Side-chain swaps in an antibody Fv against an arowana C-type lectin domain

The target was a C-type lectin domain-containing protein from the Asian arowana, Scleropages formosus, and the sequence used may be just one domain of it.

Target sequence: MTLMLFLFDSWNPCFKFLHLYLPADLCGPCPWGWQRLNSKCYYISKHGKLHWDDSKQYCSKHRAHLVIINSEEEKNFINKHIASDYWIGLYREAWMRAWTWVDNTPLGENRFWQKGQPGNLYYYSKECVISNAAGWKKESCYSHNFWVCETEALIF

The binder was an antibody Fv with a heavy chain (HC) and a light chain (LC), each numbered sequentially.

Starting design: VH: EVQLVESGGGLVQPDGSLRLSCAVSGYSSSDKYEMNWIRQTPGKGLEWVASVNALDHTFYNPSVKGRITISRDGSKNTFYLQMNSLRAEDTAVYYCAKGGYLRGGVLEDVWGQGTLVTVSS VL: DIQLTQSPSSLSASVGDRVTITCRASKSLDDDDEYTFNWYQQKPGRAPKLLIYATSNLQSGVPSRFSGSGSGTDFTLTISSLQPEDFATYYCQQLNPYYITFGQGTKVEIK

The site lay almost entirely in target loops between Glu93 and Tyr124, with Tyr91 contributed by a strand. All structures and outcomes were computed from models of the interface, and none was measured by experiment. A script chose the swaps and made each step on the best design so far, here called the template. The starting design could not be placed on the target with confidence.

Step 1 changed LC aspartate 32 to proline in CDR-L1. Without a reliable pose, the aspartate had no contacts to assign. The short version was likely worse binding. The variant had no reliable pose either, so contacts could not explain the drop, and the starting design remained the template.

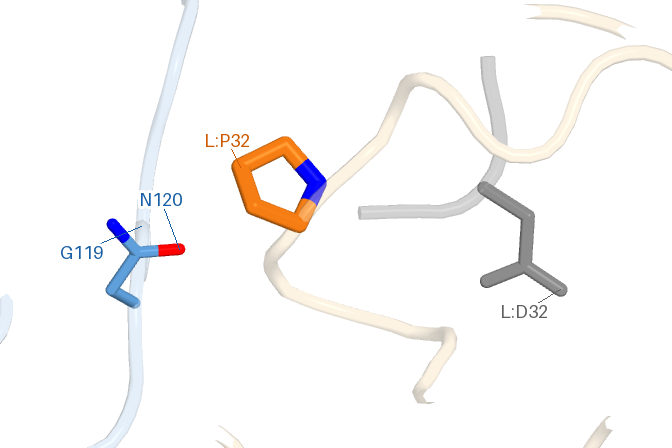
LC aspartate 32 to proline near target Gly119 and Asn120, with the old side chain gray, the new one orange and target residues blue. The close-ups each come from a single predicted structure, whose polar contacts are dashed; the text counts only contacts that most of the models share.

Step 2 changed LC leucine 95 to methionine in CDR-L3, again with no known contacts for the old residue. This variant was predicted to bind the target far better. A credible pose appeared, with the methionine lying against target Arg97. An unbranched, flexible side chain may have fitted along the arginine's hydrocarbon stem where branched leucine could not. The variant became the template.

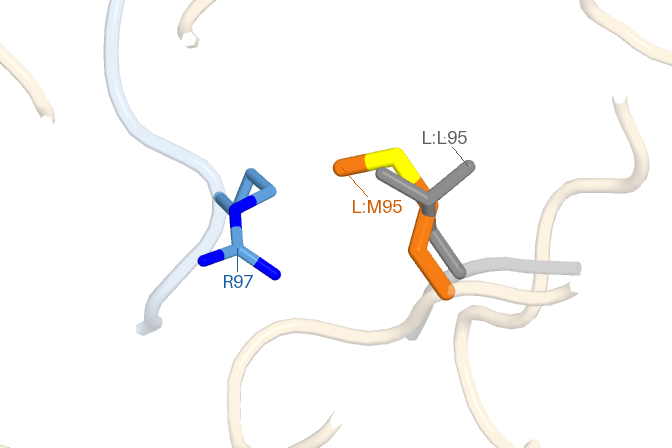
LC leucine 95 to methionine, with target Arg97.

Step 3 tried LC aspartate 32 to proline on this new template, where the aspartate had no lasting contact with the target. Judged against the template, the variant's modelled hold was far looser. The pose became uncertain and the swap was dropped. Proline restricts the backbone, which may not have suited the loop as it then stood.

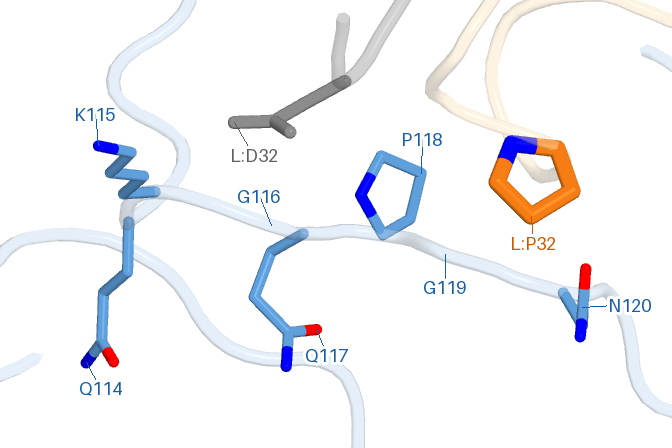
LC aspartate 32 to proline, beside the target stretch from Gln114 to Asn120.

Step 4 changed LC methionine 95 to histidine, replacing the side chain that rested on target Arg97. The computed verdict was strongly detrimental. No dependable pose remained. Histidine's rigid, polar ring probably could not follow the arginine as methionine had, and like leucine it branches at the gamma carbon. Methionine stayed.

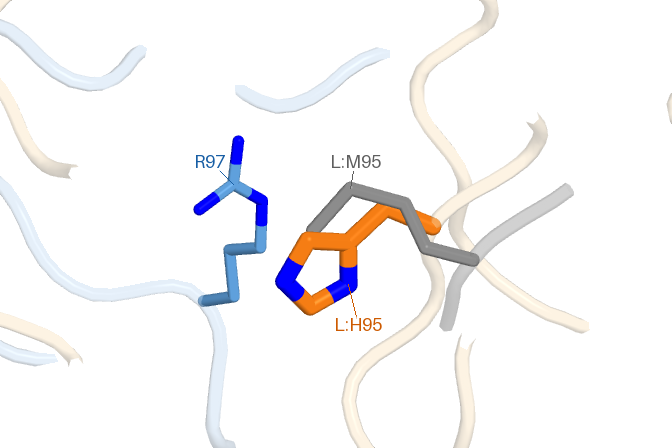
LC methionine 95 to histidine, with target Arg97.

Step 5 changed HC glycine 105 to aspartate in CDR-H3, where the glycine only grazed target Tyr123. For binding, the swap was predicted to be very harmful. The variant could not be placed reliably and was discarded. The loop may have needed glycine's backbone freedom, or lacked room for a side chain beside the target's ring.

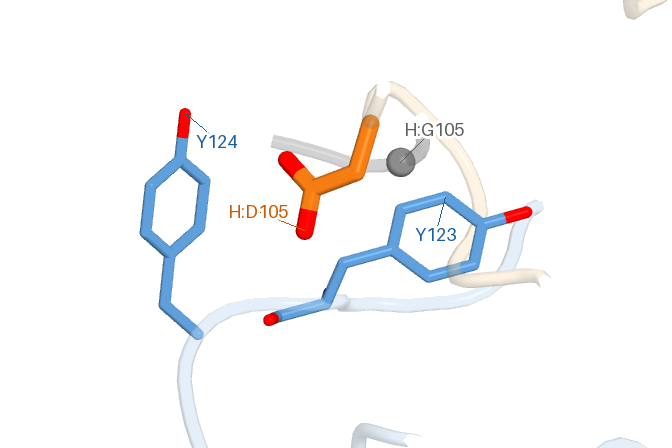
HC glycine 105 to aspartate, with target Tyr123 and Tyr124.

Step 6 combined HC leucine 102 to arginine, LC aspartate 32 to proline and LC aspartate 33 to glycine. The leucine had brushed target Tyr123, and neither aspartate had a steady partner. The variant's affinity was estimated to be higher than the template's, and all three swaps were carried forward. HC Arg102 still only brushed Tyr123, but LC Pro32 settled against target Asn120, and LC Gly33 made a backbone-to-backbone hydrogen bond with target Gly119. Elsewhere, HC His57 gained a hydrogen bond to target Asn104, while LC Glu34 came off target Pro118. Proline had hurt twice on its own, so a flexible neighboring glycine may have let the loop accommodate it, though no single swap could be credited.

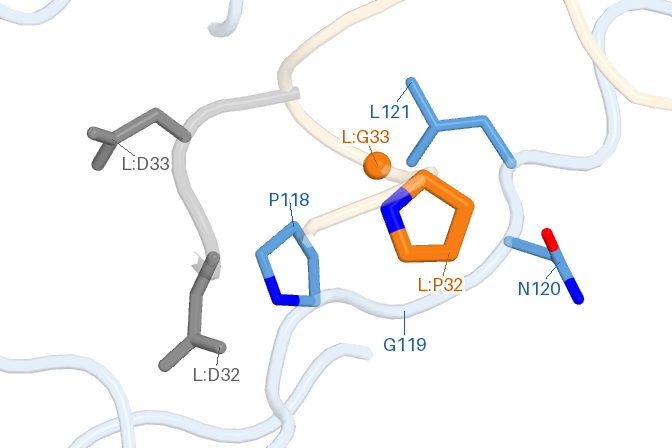
LC aspartate 32 to proline and aspartate 33 to glycine, with target Pro118, Gly119, Asn120 and Leu121.

Step 7 combined HC leucine 55 to serine, HC glycine 105 to tyrosine and LC tyrosine 99 to glutamine. The leucine had rested on target Met96 and Thr100, while the glycine and tyrosine lightly touched target Tyr123 and Arg97, respectively. In short, much worse binding was likely. The pose was no longer trustworthy and the template stood. Lost hydrophobic packing in CDR-H2 and another replacement of HC Gly105 were both plausible causes.

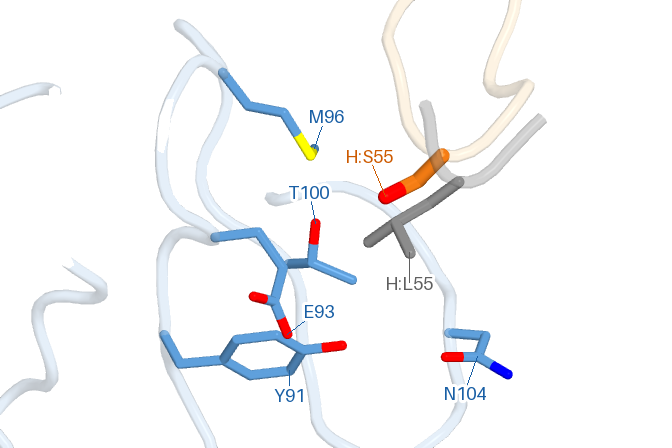
HC leucine 55 to serine, with target Met96, Thr100 and their neighbors.

Step 8 combined LC glycine 33 to aspartate, LC proline 97 to glutamate and LC tyrosine 98 to phenylalanine. The glycine had bonded to the backbone of target Gly119, and the proline had sat on target Arg97 and Ala98. The tyrosine had lain against target Leu107 and Arg111, hydrogen bonding to the former's backbone and to the latter. The variant was predicted to bind far worse and was set aside.

LC Asp33 had no steady contact, and LC Phe98 kept only the packing on Arg111. LC Glu97 left Arg97 but kept Ala98, bonded to the backbone of target Trp99 and formed a salt bridge with Arg111, while LC Glu34 lost its own bridge to that arginine. CDR-L1 shifted against the target, and HC His57 lost its bond to target Asn104. The new polar contacts apparently did not repay these losses, but the blame could not be divided.

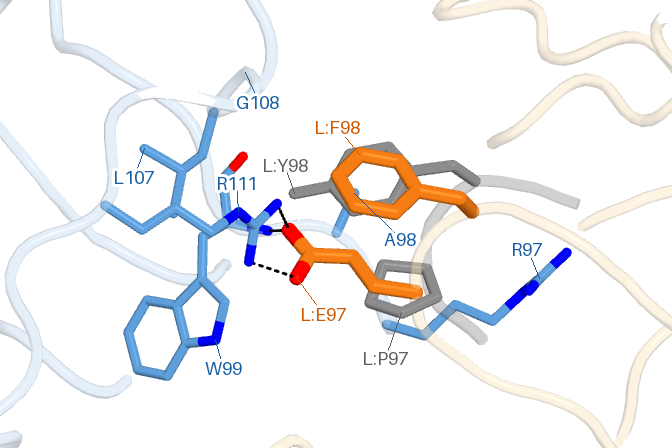
LC proline 97 to glutamate and tyrosine 98 to phenylalanine, with target Arg97, Ala98, Trp99, Leu107 and Arg111.

Step 9 combined HC valine 106 to glutamine, LC glycine 33 to asparagine and LC tyrosine 98 to leucine. The valine had nestled against target Arg97 and Tyr123, the glycine had bonded to target Gly119, and the tyrosine had engaged target Leu107 and Arg111. Against the template, the predicted hold was much looser. No convincing pose was found, and nothing was kept. Three contact points had been disturbed together, and any of them could have been responsible.

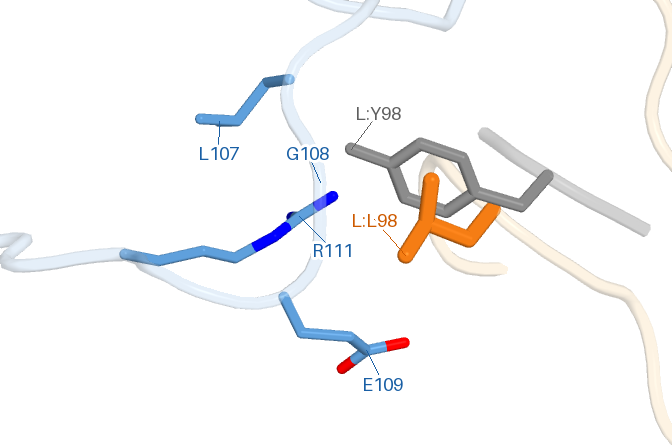
LC tyrosine 98 to leucine, with target Leu107, Gly108, Glu109 and Arg111.

Step 10 changed HC alanine 54 to arginine in CDR-H2. The alanine had made no consistent contact. The computed verdict was beneficial. The arginine lay against target Trp95 and Met96 and hydrogen bonded to the backbone of target Ala94. Its length probably bridged a gap that alanine could not, offering a stem for the hydrophobic residues and a polar tip for the backbone. This variant became the template.

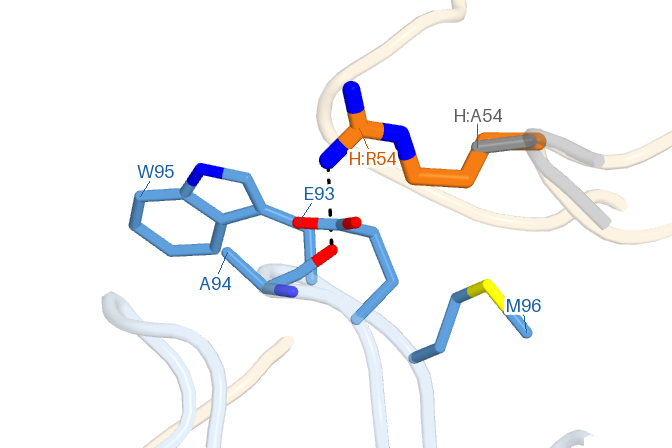
HC alanine 54 to arginine, with target Glu93, Ala94, Trp95 and Met96.

Step 11 combined HC glutamate 34 to arginine, HC arginine 54 to glycine and HC glycine 104 to serine. The glutamate, in CDR-H1, had formed a salt bridge with target Arg97, the arginine had engaged target Ala94 through Met96, and the glycine had no regular partner. For binding, the set was predicted to be highly detrimental. The pose became unreliable and the template was unchanged. Facing Arg97 with another positive charge and stripping away the HC Arg54 contacts could both have contributed.

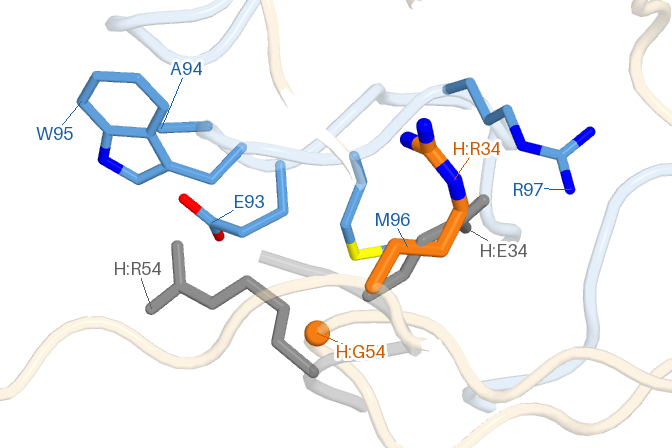
HC glutamate 34 to arginine and arginine 54 to glycine, with the target stretch from Glu93 to Arg97.

Step 12 changed HC glutamate 34 to glycine, a lone swap at the salt bridge to target Arg97. Affinity was estimated to be far lower than the template's. Again the Fv could not be placed with confidence. Since no opposing charge had been introduced, losing the acidic side chain seemed sufficient to undo the pose. Glutamate stayed.

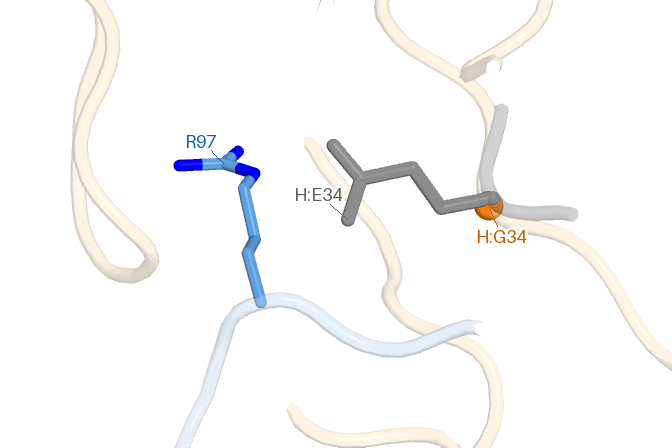
HC glutamate 34 to glycine, with target Arg97.

Step 13 changed LC tyrosine 98 to glutamate, replacing the residue that packed and hydrogen bonded with target Leu107 and Arg111. The short version was a large predicted loss of binding. The glutamate formed a salt bridge with Arg111 but made none of the tyrosine's other contacts. A charge pair was apparently a poor substitute for a broad ring spanning both target residues, and tyrosine was retained.

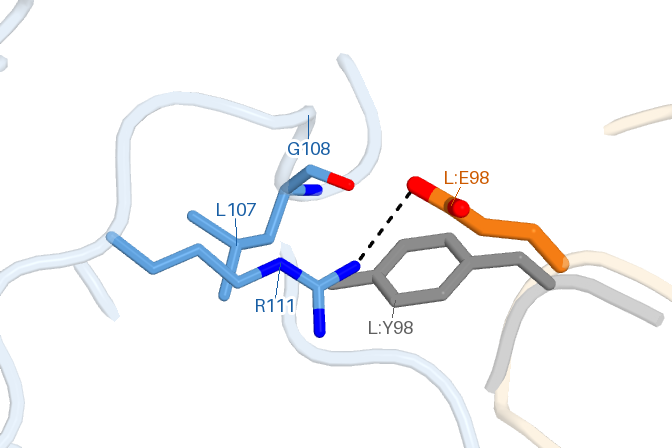
LC tyrosine 98 to glutamate, with target Leu107, Gly108 and Arg111.

Step 14 changed HC tyrosine 101 to asparagine in CDR-H3. The tyrosine had touched target Trp95, Met96 and Tyr123 and hydrogen bonded to the Trp95 backbone. This variant was expected to bind worse. Asparagine kept only the packing on Trp95, and HC Val106 moved from target Arg97 and Tyr123 to Trp95. The large ring had probably both filled this patch and held its loop in position. The swap was not kept.

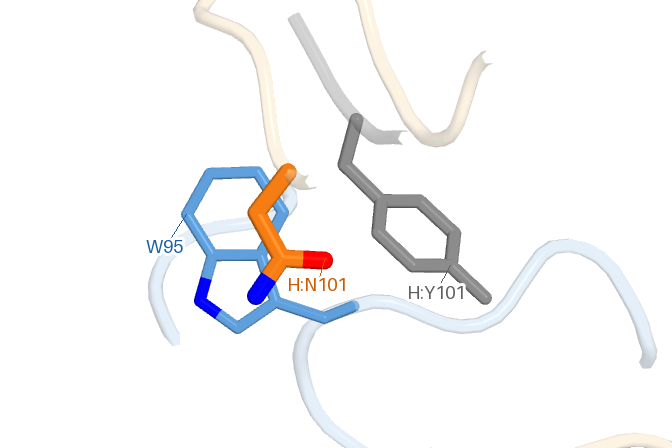
HC tyrosine 101 to asparagine, with target Trp95.

Step 15 changed HC phenylalanine 59 to methionine in CDR-H2, where the ring had rested on target Pro106. Compared with the template, the modelled grip was far weaker. Methionine left Pro106 and merely skimmed target Arg97. Proline rings stack well on aromatic faces, so shape likely mattered here beyond hydrophobicity alone. Phenylalanine stayed.

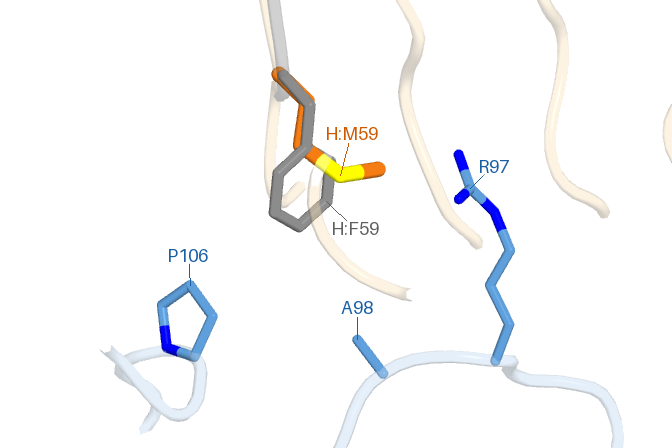
HC phenylalanine 59 to methionine, with target Arg97, Ala98 and Pro106.

Step 16 changed HC tyrosine 33 to phenylalanine in CDR-H1. The tyrosine had made only glancing contact with target Trp95. The computed verdict was inconsequential. Phenylalanine touched Trp95 just as lightly, and HC His57 picked up packing on target Asn104. The hydroxyl seemed to contribute little, and the template kept its tyrosine.

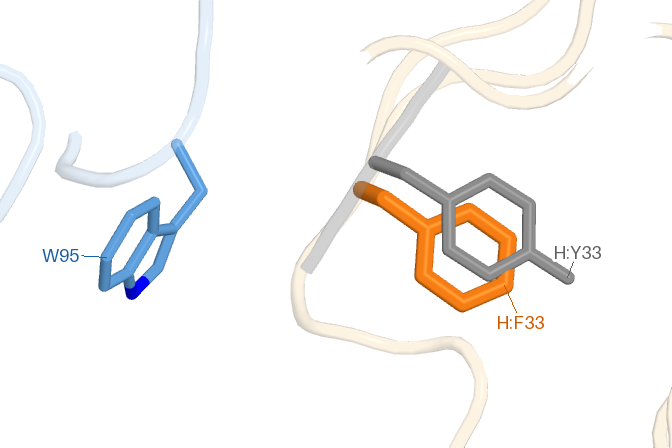
HC tyrosine 33 to phenylalanine, with target Trp95.

Step 17 changed LC glutamate 34 to aspartate in CDR-L1. The glutamate had formed a salt bridge with target Arg111. For binding, the swap was predicted to be beneficial, and it was kept. The aspartate gave up the bridge and lay against target Pro118 and Leu121. LC Asp31 and Pro32 gained hydrogen bonds to the backbones of target Gly116 and Gly119, respectively, and HC Phe59 reached target Ala98. LC Pro97 lost Ala98, and LC Tyr98 lost its hydrogen bonds to target Leu107 and Arg111. The shorter side chain may have let CDR-L1 sit closer to the target backbone, outweighing those losses.

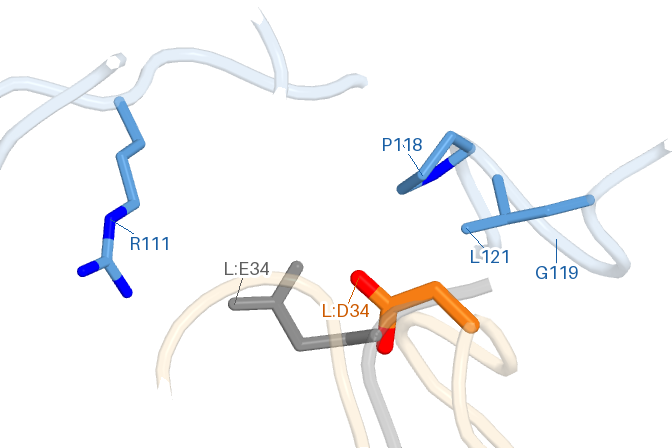
LC glutamate 34 to aspartate, with target Arg111, Pro118, Gly119 and Leu121.

That variant was the best overall, with a confidently modelled interface and far better predicted binding than the start. It carried Arg54 and Arg102 on the HC, and Pro32, Gly33, Asp34 and Met95 on the LC.

Final design: VH: EVQLVESGGGLVQPDGSLRLSCAVSGYSSSDKYEMNWIRQTPGKGLEWVASVNRLDHTFYNPSVKGRITISRDGSKNTFYLQMNSLRAEDTAVYYCAKGGYRRGGVLEDVWGQGTLVTVSS VL: DIQLTQSPSSLSASVGDRVTITCRASKSLDDPGDYTFNWYQQKPGRAPKLLIYATSNLQSGVPSRFSGSGSGTDFTLTISSLQPEDFATYYCQQMNPYYITFGQGTKVEIK

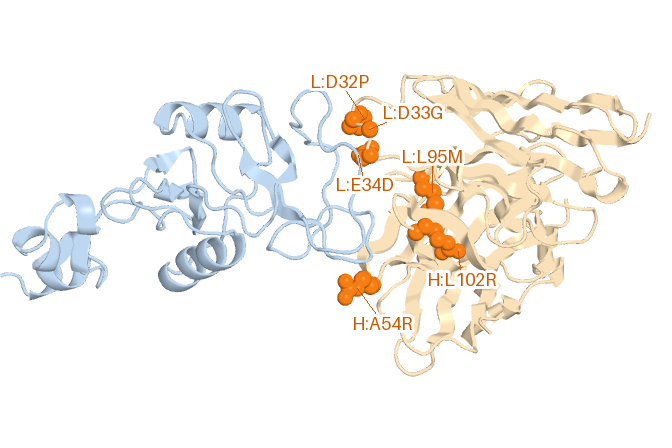
The whole final complex, with the target pale blue, the binder pale orange and side chains that differ from the start as orange spheres.

The predictions favored a binder built around target Arg97, with an acid at HC 34 to pair with its charge and a flexible methionine at LC 95 to lie along it. HC Val106, LC Asn96 and LC Ile100 completed that enclosure. At target Trp95 and Met96, they favored large side chains able to pack and also bond to the backbone, namely HC Tyr101 and Arg54, with HC Leu55 alongside. Target Pro106 suited an aromatic ring at HC 59. Target Leu107 and Arg111 suited tyrosine at LC 98, which ended with a hydrogen bond to target Trp113.

Along target Gly116 to Leu121, the models favored backbone hydrogen bonds from a CDR-L1 with proline, glycine and a short acid at LC 32 to 34, although the proline helped only as part of a group. They disfavored removing the HC 34 acid, replacing contacting rings with smaller or flexible side chains, putting leucine or histidine at LC 95, and adding a side chain at HC Gly105. They also gave no reason to chase a salt bridge to target Arg111, since both variants that gained one were predicted to bind far worse and the best design did without it.